The target is a PemK family protein from Actinomycetes.

Target sequence: MREICLVRLDQTRPALVLTREAARGAMTKVTVAPITTTVKGLSSEVRVGPDNGLDHECAVALDNVVTVPVELLGRTIGFLKAEQEVELARALVLAYDLELPLLG

Starting minibinder sequence: GPAEEAARALARFLEGFPRVLDRFLFRFHRLREIYRENRGTERGRRAARRLREVKREMRETMAVLEEIYERLKAQ

A model of the two together, with the target as the first chain:
Amino acid sequence: MREICLVRLDQTRPALVLTREAARGAMTKVTVAPITTTVKGLSSEVRVGPDNGLDHECAVALDNVVTVPVELLGRTIGFLKAEQEVELARALVLAYDLELPLLG
Amino acid sequence: GPAEEAARALARFLEGFPRVLDRFLFRFHRLREIYRENRGTERGRRAARRLREVKREMRETMAVLEEIYERLKAQ
């Protein structure tokens, strides 16, 4: 199951870890989707909450995916559940189709 | 019956999907980086072709999930 970690962005906030990029001999970057308490109800959001290690009901914002240096990744606070992995896949297909306007 | 068959199909999909998604995300981000760094070159064109293949494979995988959900809704 995918991790939810603290990440040092504009401020330290929870984020869903999507991928970890490694160069041979070193991990260098992670791609994360920030988690926000502002739930908009978008199809590109994944609902998460206390069962995932968060204090409140929140949303993973797949419209705001960023890649950051691994040094900004903090401790693990929780994990997605199996049903949320499926929701993530649906939301990622929507978000990544929007990000790739010239491929296709 | 059909409902039970659809539920079993969903369970099989959910069991395998995290690995499929990990592979998609890893390949996609690596190839996109290569593409962005190599625009206008043969390496960049190869990366773009590989990106289209990776995206198509994921769309096909998600279509399987959509079909399973439609079978469940028909119940």
């Amino acid at each position: 199951m995918r991790e939810i970690c603290l990440v040092r962005l504009d401020q330290t906030r929870p984020a869903l870890v999507l991928t970890r990029e490694a160069a041979r001999g070193a991990m260098t970057k992670v791609t994360v989707a920030p988690i926000t308490t502002t739930v908009k109800g978008l199809s590109s959001e994944v609902r998460v909450g206390p069962d995932n290690g968060l204090d409140h009901e929140c949303a993973v914002a797949l419209d705001n995916v960023v890649t950051v240096p691994v040094e900004l990744l903090g401790r693990t606070i929780g994990f997605l559940k199996a049903e949320q992995e499926v929701e993530l896949a649906r939301a990622l297909v929507l978000a990544y189709d929007l990000e790739l306007p010239l491929l296709g | 019956g059909p409902a039970e068959e659809a539920a079993r199909a969903l369970a099989r999909f959910l069991e395998g999907f995290p690995r499929v998604l990990d592979r998609f995300l890893f390949r996609f981000h690596r190839l996109r980086e290569i593409y962005r760094e190599n625009r206008g070159t043969e390496r960049g064109r190869r990366a773009a072709r590989r990106l289209r293949e990776v995206k198509r494979e994921m769309r096909e995988t998600m279509a399987v999930l959509e079909e399973i959900y439609e079978r469940l809704k028909a119940q």

None of these binders has been made or assayed, so all structures and effects on binding are predictions.

## Round 1: R59K

R59K, in helix 2 of the binder, leaves predicted affinity essentially unchanged. The arginine has no consistent partner in the starting model, whereas the lysine lies against target V93 and forms a salt bridge with D97. Binder F17, R32 and Y35 also gain contacts, yet these additions bring no clear benefit. The starting design remains the parent sequence.

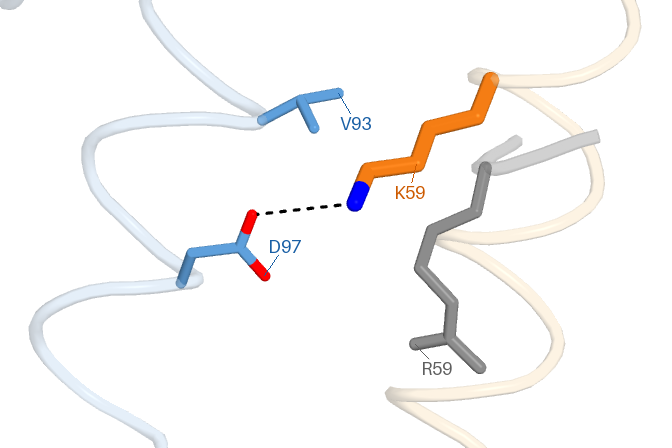
Binder mutation R59K, with the old side chain in gray, the new one in orange, and target V93 and D97 in blue. Throughout, dashed lines are the polar contacts of just the one model drawn; the discussion ignores those that don't recur across predictions.

## Round 2: L65P

L65P is expected to hurt binding. The leucine rests against target V86 from helix 2, and the proline variant cannot be placed reliably on the target. Proline lacks the backbone amide hydrogen that a helix needs, so it probably distorts helix 2 as well as removing a hydrophobic contact. L65 is retained.

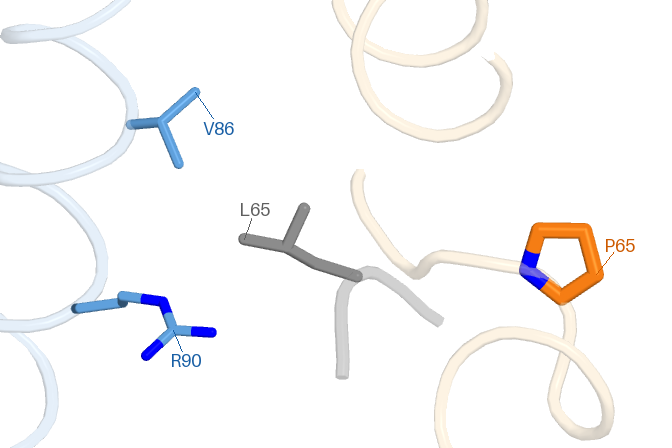
L65P near target V86 and R90, with the variant superimposed on the pose of the parent sequence.

## Round 3: F24V

Predicted affinity falls with F24V in helix 1. The phenylalanine ring meets target Y96, while the valine variant has no well-defined binding mode. Valine may be too short to reach the tyrosine, and its branched side chain is also less favorable in a helix. The mutation is dropped.

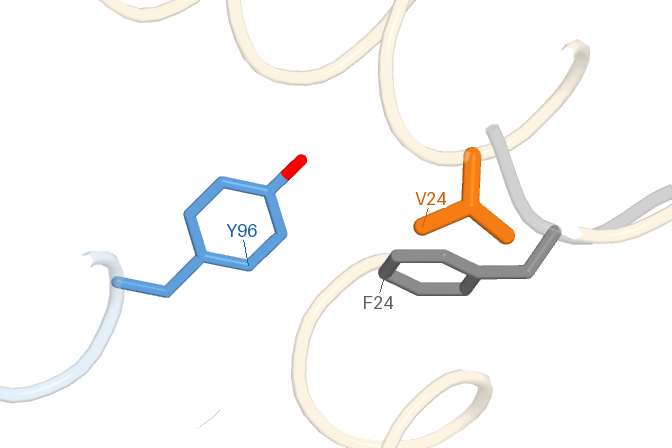
F24V beside target Y96.

## Round 4: E33Q

E33Q is expected to make little difference. The helix 1 glutamate sits close to target E21, another negative charge. Glutamine removes that pairing but establishes no lasting contact of its own. The repulsion may be weak to begin with, as is common between charges exposed to water, and the parent sequence keeps E33.

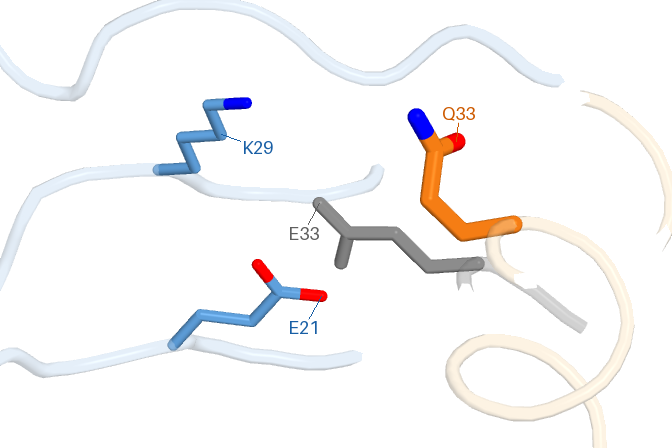
E33Q with target E21 and K29.

## Round 5: K55A

With K55A in helix 2, predicted affinity rises. The lysine forms a salt bridge with target D97, which alanine gives up for a nonpolar contact with Y96. The binder shifts, bringing its F24 against target V93 and its Y35 against target L100. A small side chain here plausibly lets the helices seat more closely, outweighing the lost charge pair. K55A is carried into the parent sequence.

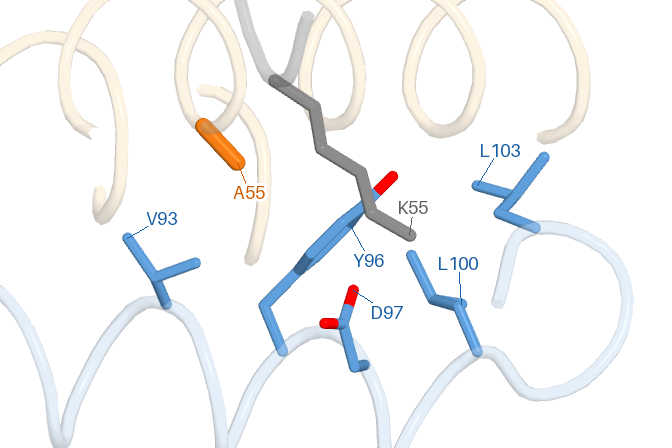
K55A among target V93, Y96, D97, L100 and L103.

## Round 6: R59K

On the K55A background, R59K has no appreciable effect on predicted affinity. In this parent sequence the arginine already contacts target V93 and pairs with D97, and lysine does the same. Both offer a nonpolar stem ending in a positive charge, which likely makes them interchangeable. Binder Y35 gains a contact with target L103, but the mutation is not kept.

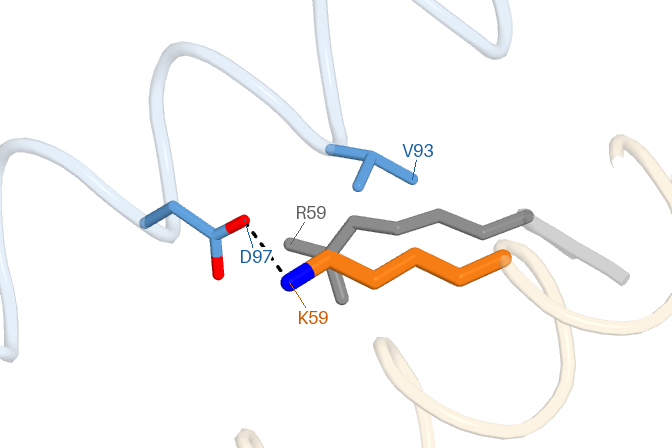
R59K next to target V93 and D97.

## Round 7: P18A

P18A in helix 1 is expected to help greatly. The proline only grazes target M1 and R2, whereas alanine settles against E85. The binder repositions: its F28 gains target L100, and its H29 gains a contact with target T31 and a hydrogen bond to Y96. In exchange, binder F24 leaves target L92 and V93, and binder Y35 leaves target L100.

One methyl contact seems too little to account for so large a gain. More likely, removing proline lets helix 1 adopt a regular shape and present its side chains better. P18A joins K55A in the parent sequence.

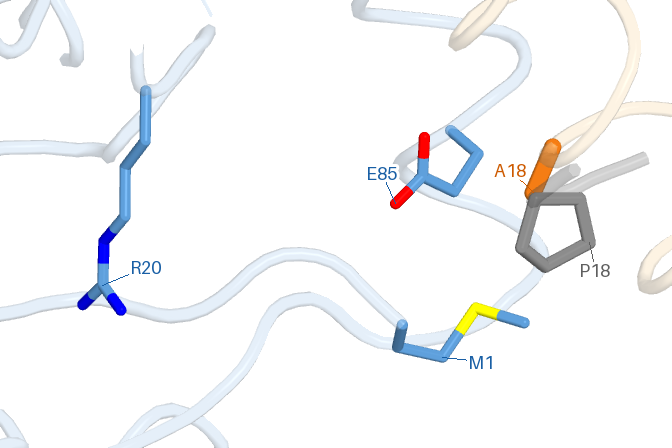
P18A with target M1, R20 and E85.

## Round 8: R45L

Predicted affinity holds steady with R45L in helix 2. Arginine and leucine each make only glancing contact with target G104, the last residue of that chain. The position appears too peripheral for the switch from charged to hydrophobic to matter, and R45 stays.

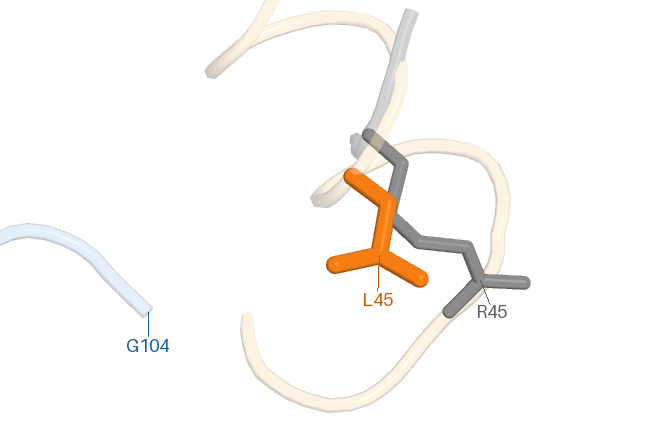
R45L near target G104.

## Round 9: F17H

F17H in helix 1 is predicted to be roughly neutral. Phenylalanine spans target E85, V86 and A89, while histidine keeps only V86. Elsewhere, binder L21 gains target L92 and binder L25 gains target T19 and Y96, but binder A18 and E33 lose target E85 and T67, respectively. These changes may offset one another, with the flat histidine ring standing in adequately for phenylalanine. The parent sequence is unchanged.

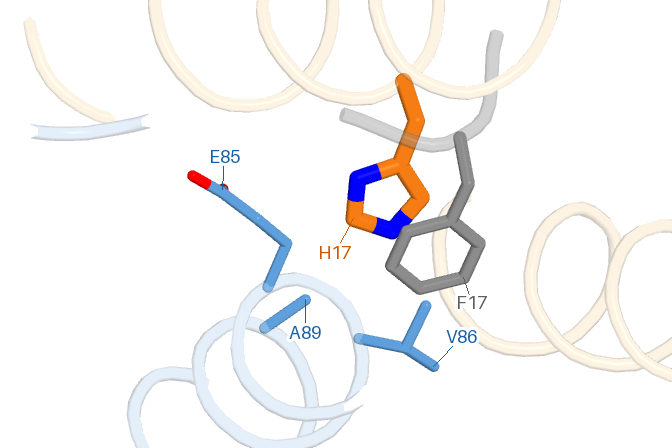
F17H alongside target E85, V86 and A89.

## Round 10: F28I

F28I in helix 1 raises predicted affinity. Phenylalanine contacts target Y96 and L100, and isoleucine retains only Y96. However, binder L51 now reaches target L100, and binder H29 gains packing against target Y96. The more compact hydrophobic side chain may leave its neighbors room to close around this patch. The parent sequence now carries P18A, F28I and K55A.

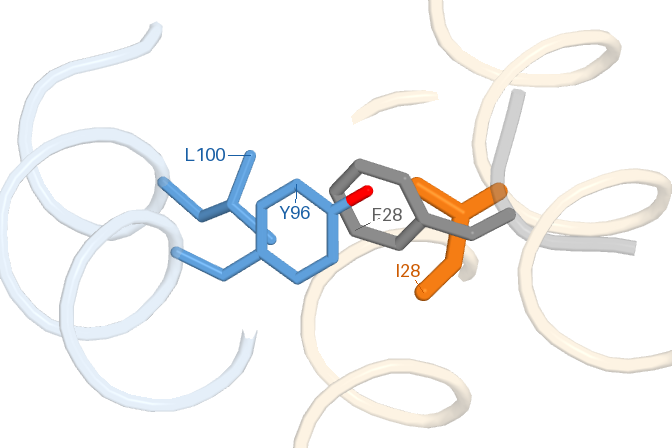
F28I with target Y96 and L100.

## Round 11: R59K

Added to this parent sequence, R59K leaves predicted affinity where it is. Either side chain lies along target V93 and forms a salt bridge with D97, and no other contacts change. The agreement across different backgrounds suggests that the site does not distinguish between the two basic residues. R59 remains.

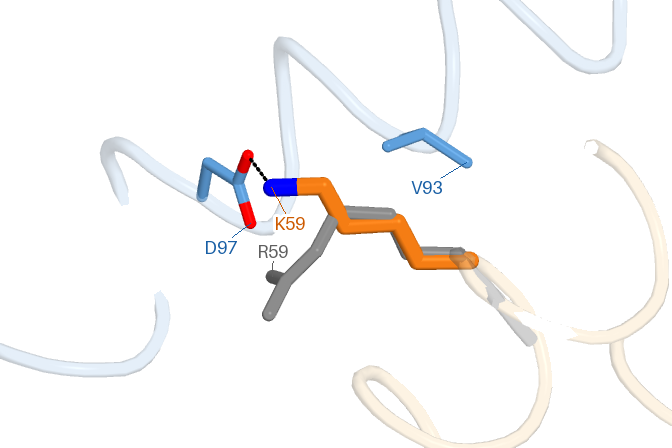
R59K shown with target V93 and D97.

## Round 12: Y69F

Y69F, near the end of helix 2, is expected to hurt. Tyrosine contacts target V86, and phenylalanine keeps that contact while adding E83. Farther away, binder H29 loses its packing with target Y96, and binder E37 loses a salt bridge with target K29. The tyrosine hydroxyl may suit this partly polar edge, although the local contacts do not explain the decline. Y69 is retained.

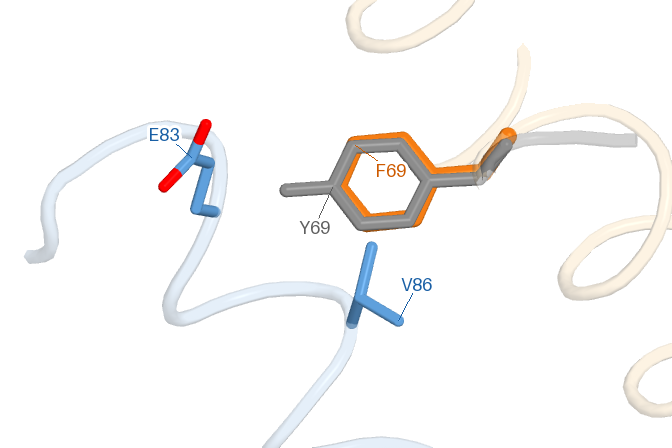
Y69F beside target E83 and V86.

## Round 13: L25E

Predicted affinity falls sharply with L25E in helix 1. The leucine nestles against target L18 and L92, whereas glutamate only skims L18, T19 and Y96. The binder moves, separating its F17 and A18 from target E85 and its E33 from target T67. Burying a carboxylate among nonpolar side chains is costly, which probably disrupts this central part of the interface. The mutation is discarded.

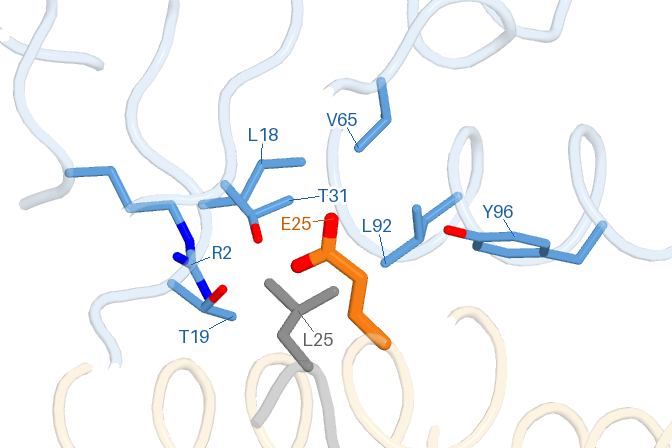
L25E amid target R2, L18, T19, T31, V65, L92 and Y96.

## Round 14: F17N

F17N is expected to hurt binding severely. In place of the ring that covers target E85, V86 and A89, asparagine makes only marginal contact with E85 and V86. Binder L21 gains target R2 and L92, but binder H29, E33 and E37 all lose contacts. Because histidine is tolerated here, polarity alone is an unlikely cause, and the position more probably needs the size and flat surface of a ring. F17 stays.

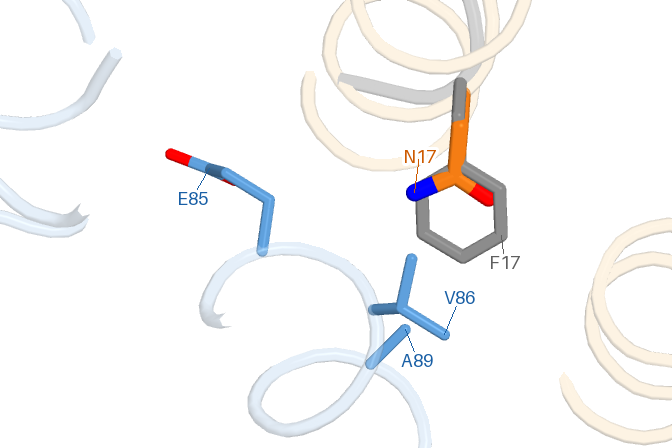
F17N with target E85, V86 and A89.

## Round 15: R32L

R32L in helix 1 lowers predicted affinity. Arginine forms a salt bridge with target E99, while leucine merely brushes L100 and L103. Binder H29, E33 and E37 also lose contacts with target Y96, T67 and K29, respectively. Leucine apparently finds too little hydrophobic surface to make up for the charge pair, and the parent sequence keeps R32.

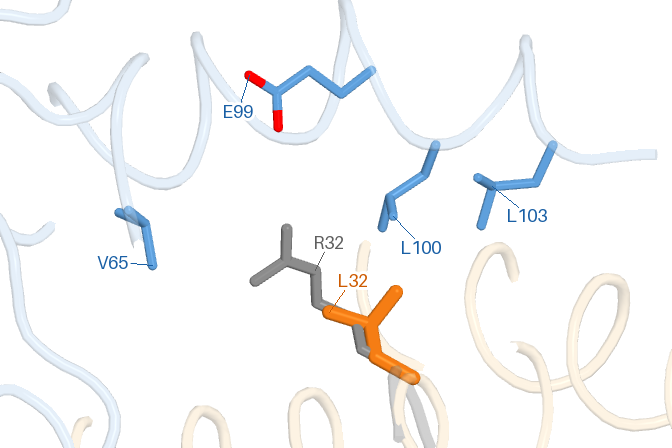
R32L near target V65, E99, L100 and L103.

## Round 16: I28G

With I28G, predicted affinity falls steeply. Isoleucine sits against target Y96, which glycine scarcely reaches. The binder shifts so that its L14 and A18 engage target M1 and R2, while its contacts with target E85 and T31 are lost. Glycine likely leaves a cavity and loosens helix 1. Taken with F28I, this suggests that a medium-sized hydrophobic side chain fits best, and I28 is retained.

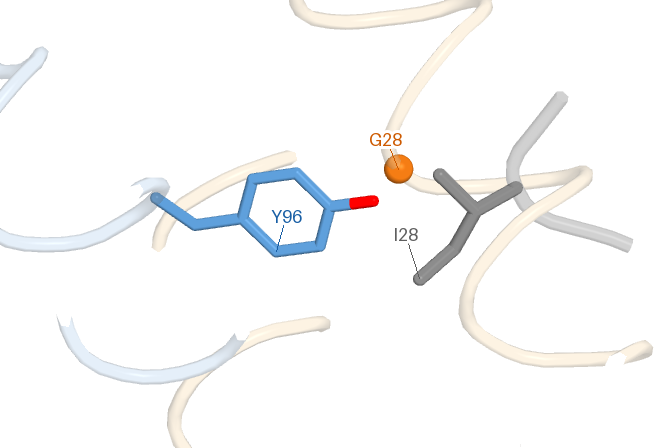
I28G next to target Y96.

## Round 17: D22W

D22W in helix 1 is expected to hurt greatly. The aspartate forms a salt bridge with target R2, and with tryptophan the model finds no dependable arrangement of the complex. Loss of the charge and addition of a bulky ring may both contribute, and this variant cannot separate them. The mutation is not adopted.

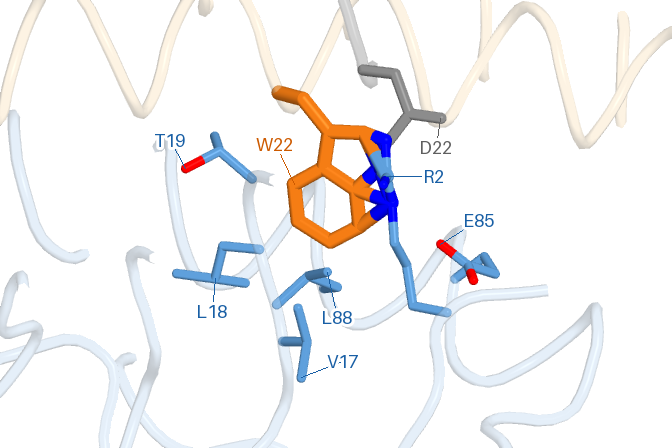
D22W with target R2, V17, L18, T19, E85 and L88.

## Final design

The best design combines P18A, F28I and K55A. Its predicted affinity is far above that of the start, and its interface is modelled with confidence.

Final sequence: GPAEEAARALARFLEGFARVLDRFLFRIHRLREIYRENRGTERGRRAARRLREVAREMRETMAVLEEIYERLKAQ

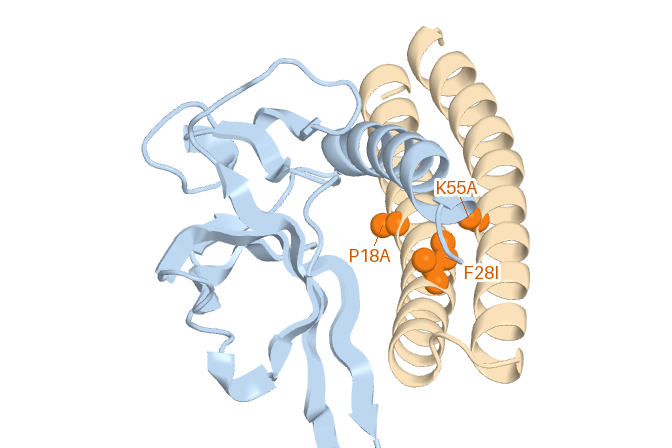
The final complex, with the target in pale blue, the binder in pale orange, and side chains that differ from the start as orange spheres.

## What the target wants from a binder

The predictions favor two unbroken helices that lay a hydrophobic face along the target's helical surface from V86 to L100. Binder F17 covers target E85, V86 and A89, binder L25 meets target L18 and L92, and binder I28 meets target Y96. Position 17 does best with a ring, position 25 with a nonpolar side chain, and position 28 with a hydrophobic residue of moderate size. Phenylalanine is preferred to valine at 24, and tyrosine to phenylalanine at 69. Binder L21, M58 and M62 extend this face in the final model, although no mutation tests them.

Around that core, the predictions favor complementary charges, notably an acid at binder position 22 for target R2 and a base at position 32 for target E99. Arginine and lysine serve equally at position 59, opposite target D97. Not every salt bridge is worth keeping, since alanine outperforms lysine at position 55.

The models argue against proline at helical positions 18 and 65, glycine at 28, a negative charge at 25 and a small polar residue at 17. They also disfavor trading the charged residues at 22 and 32 for hydrophobic ones.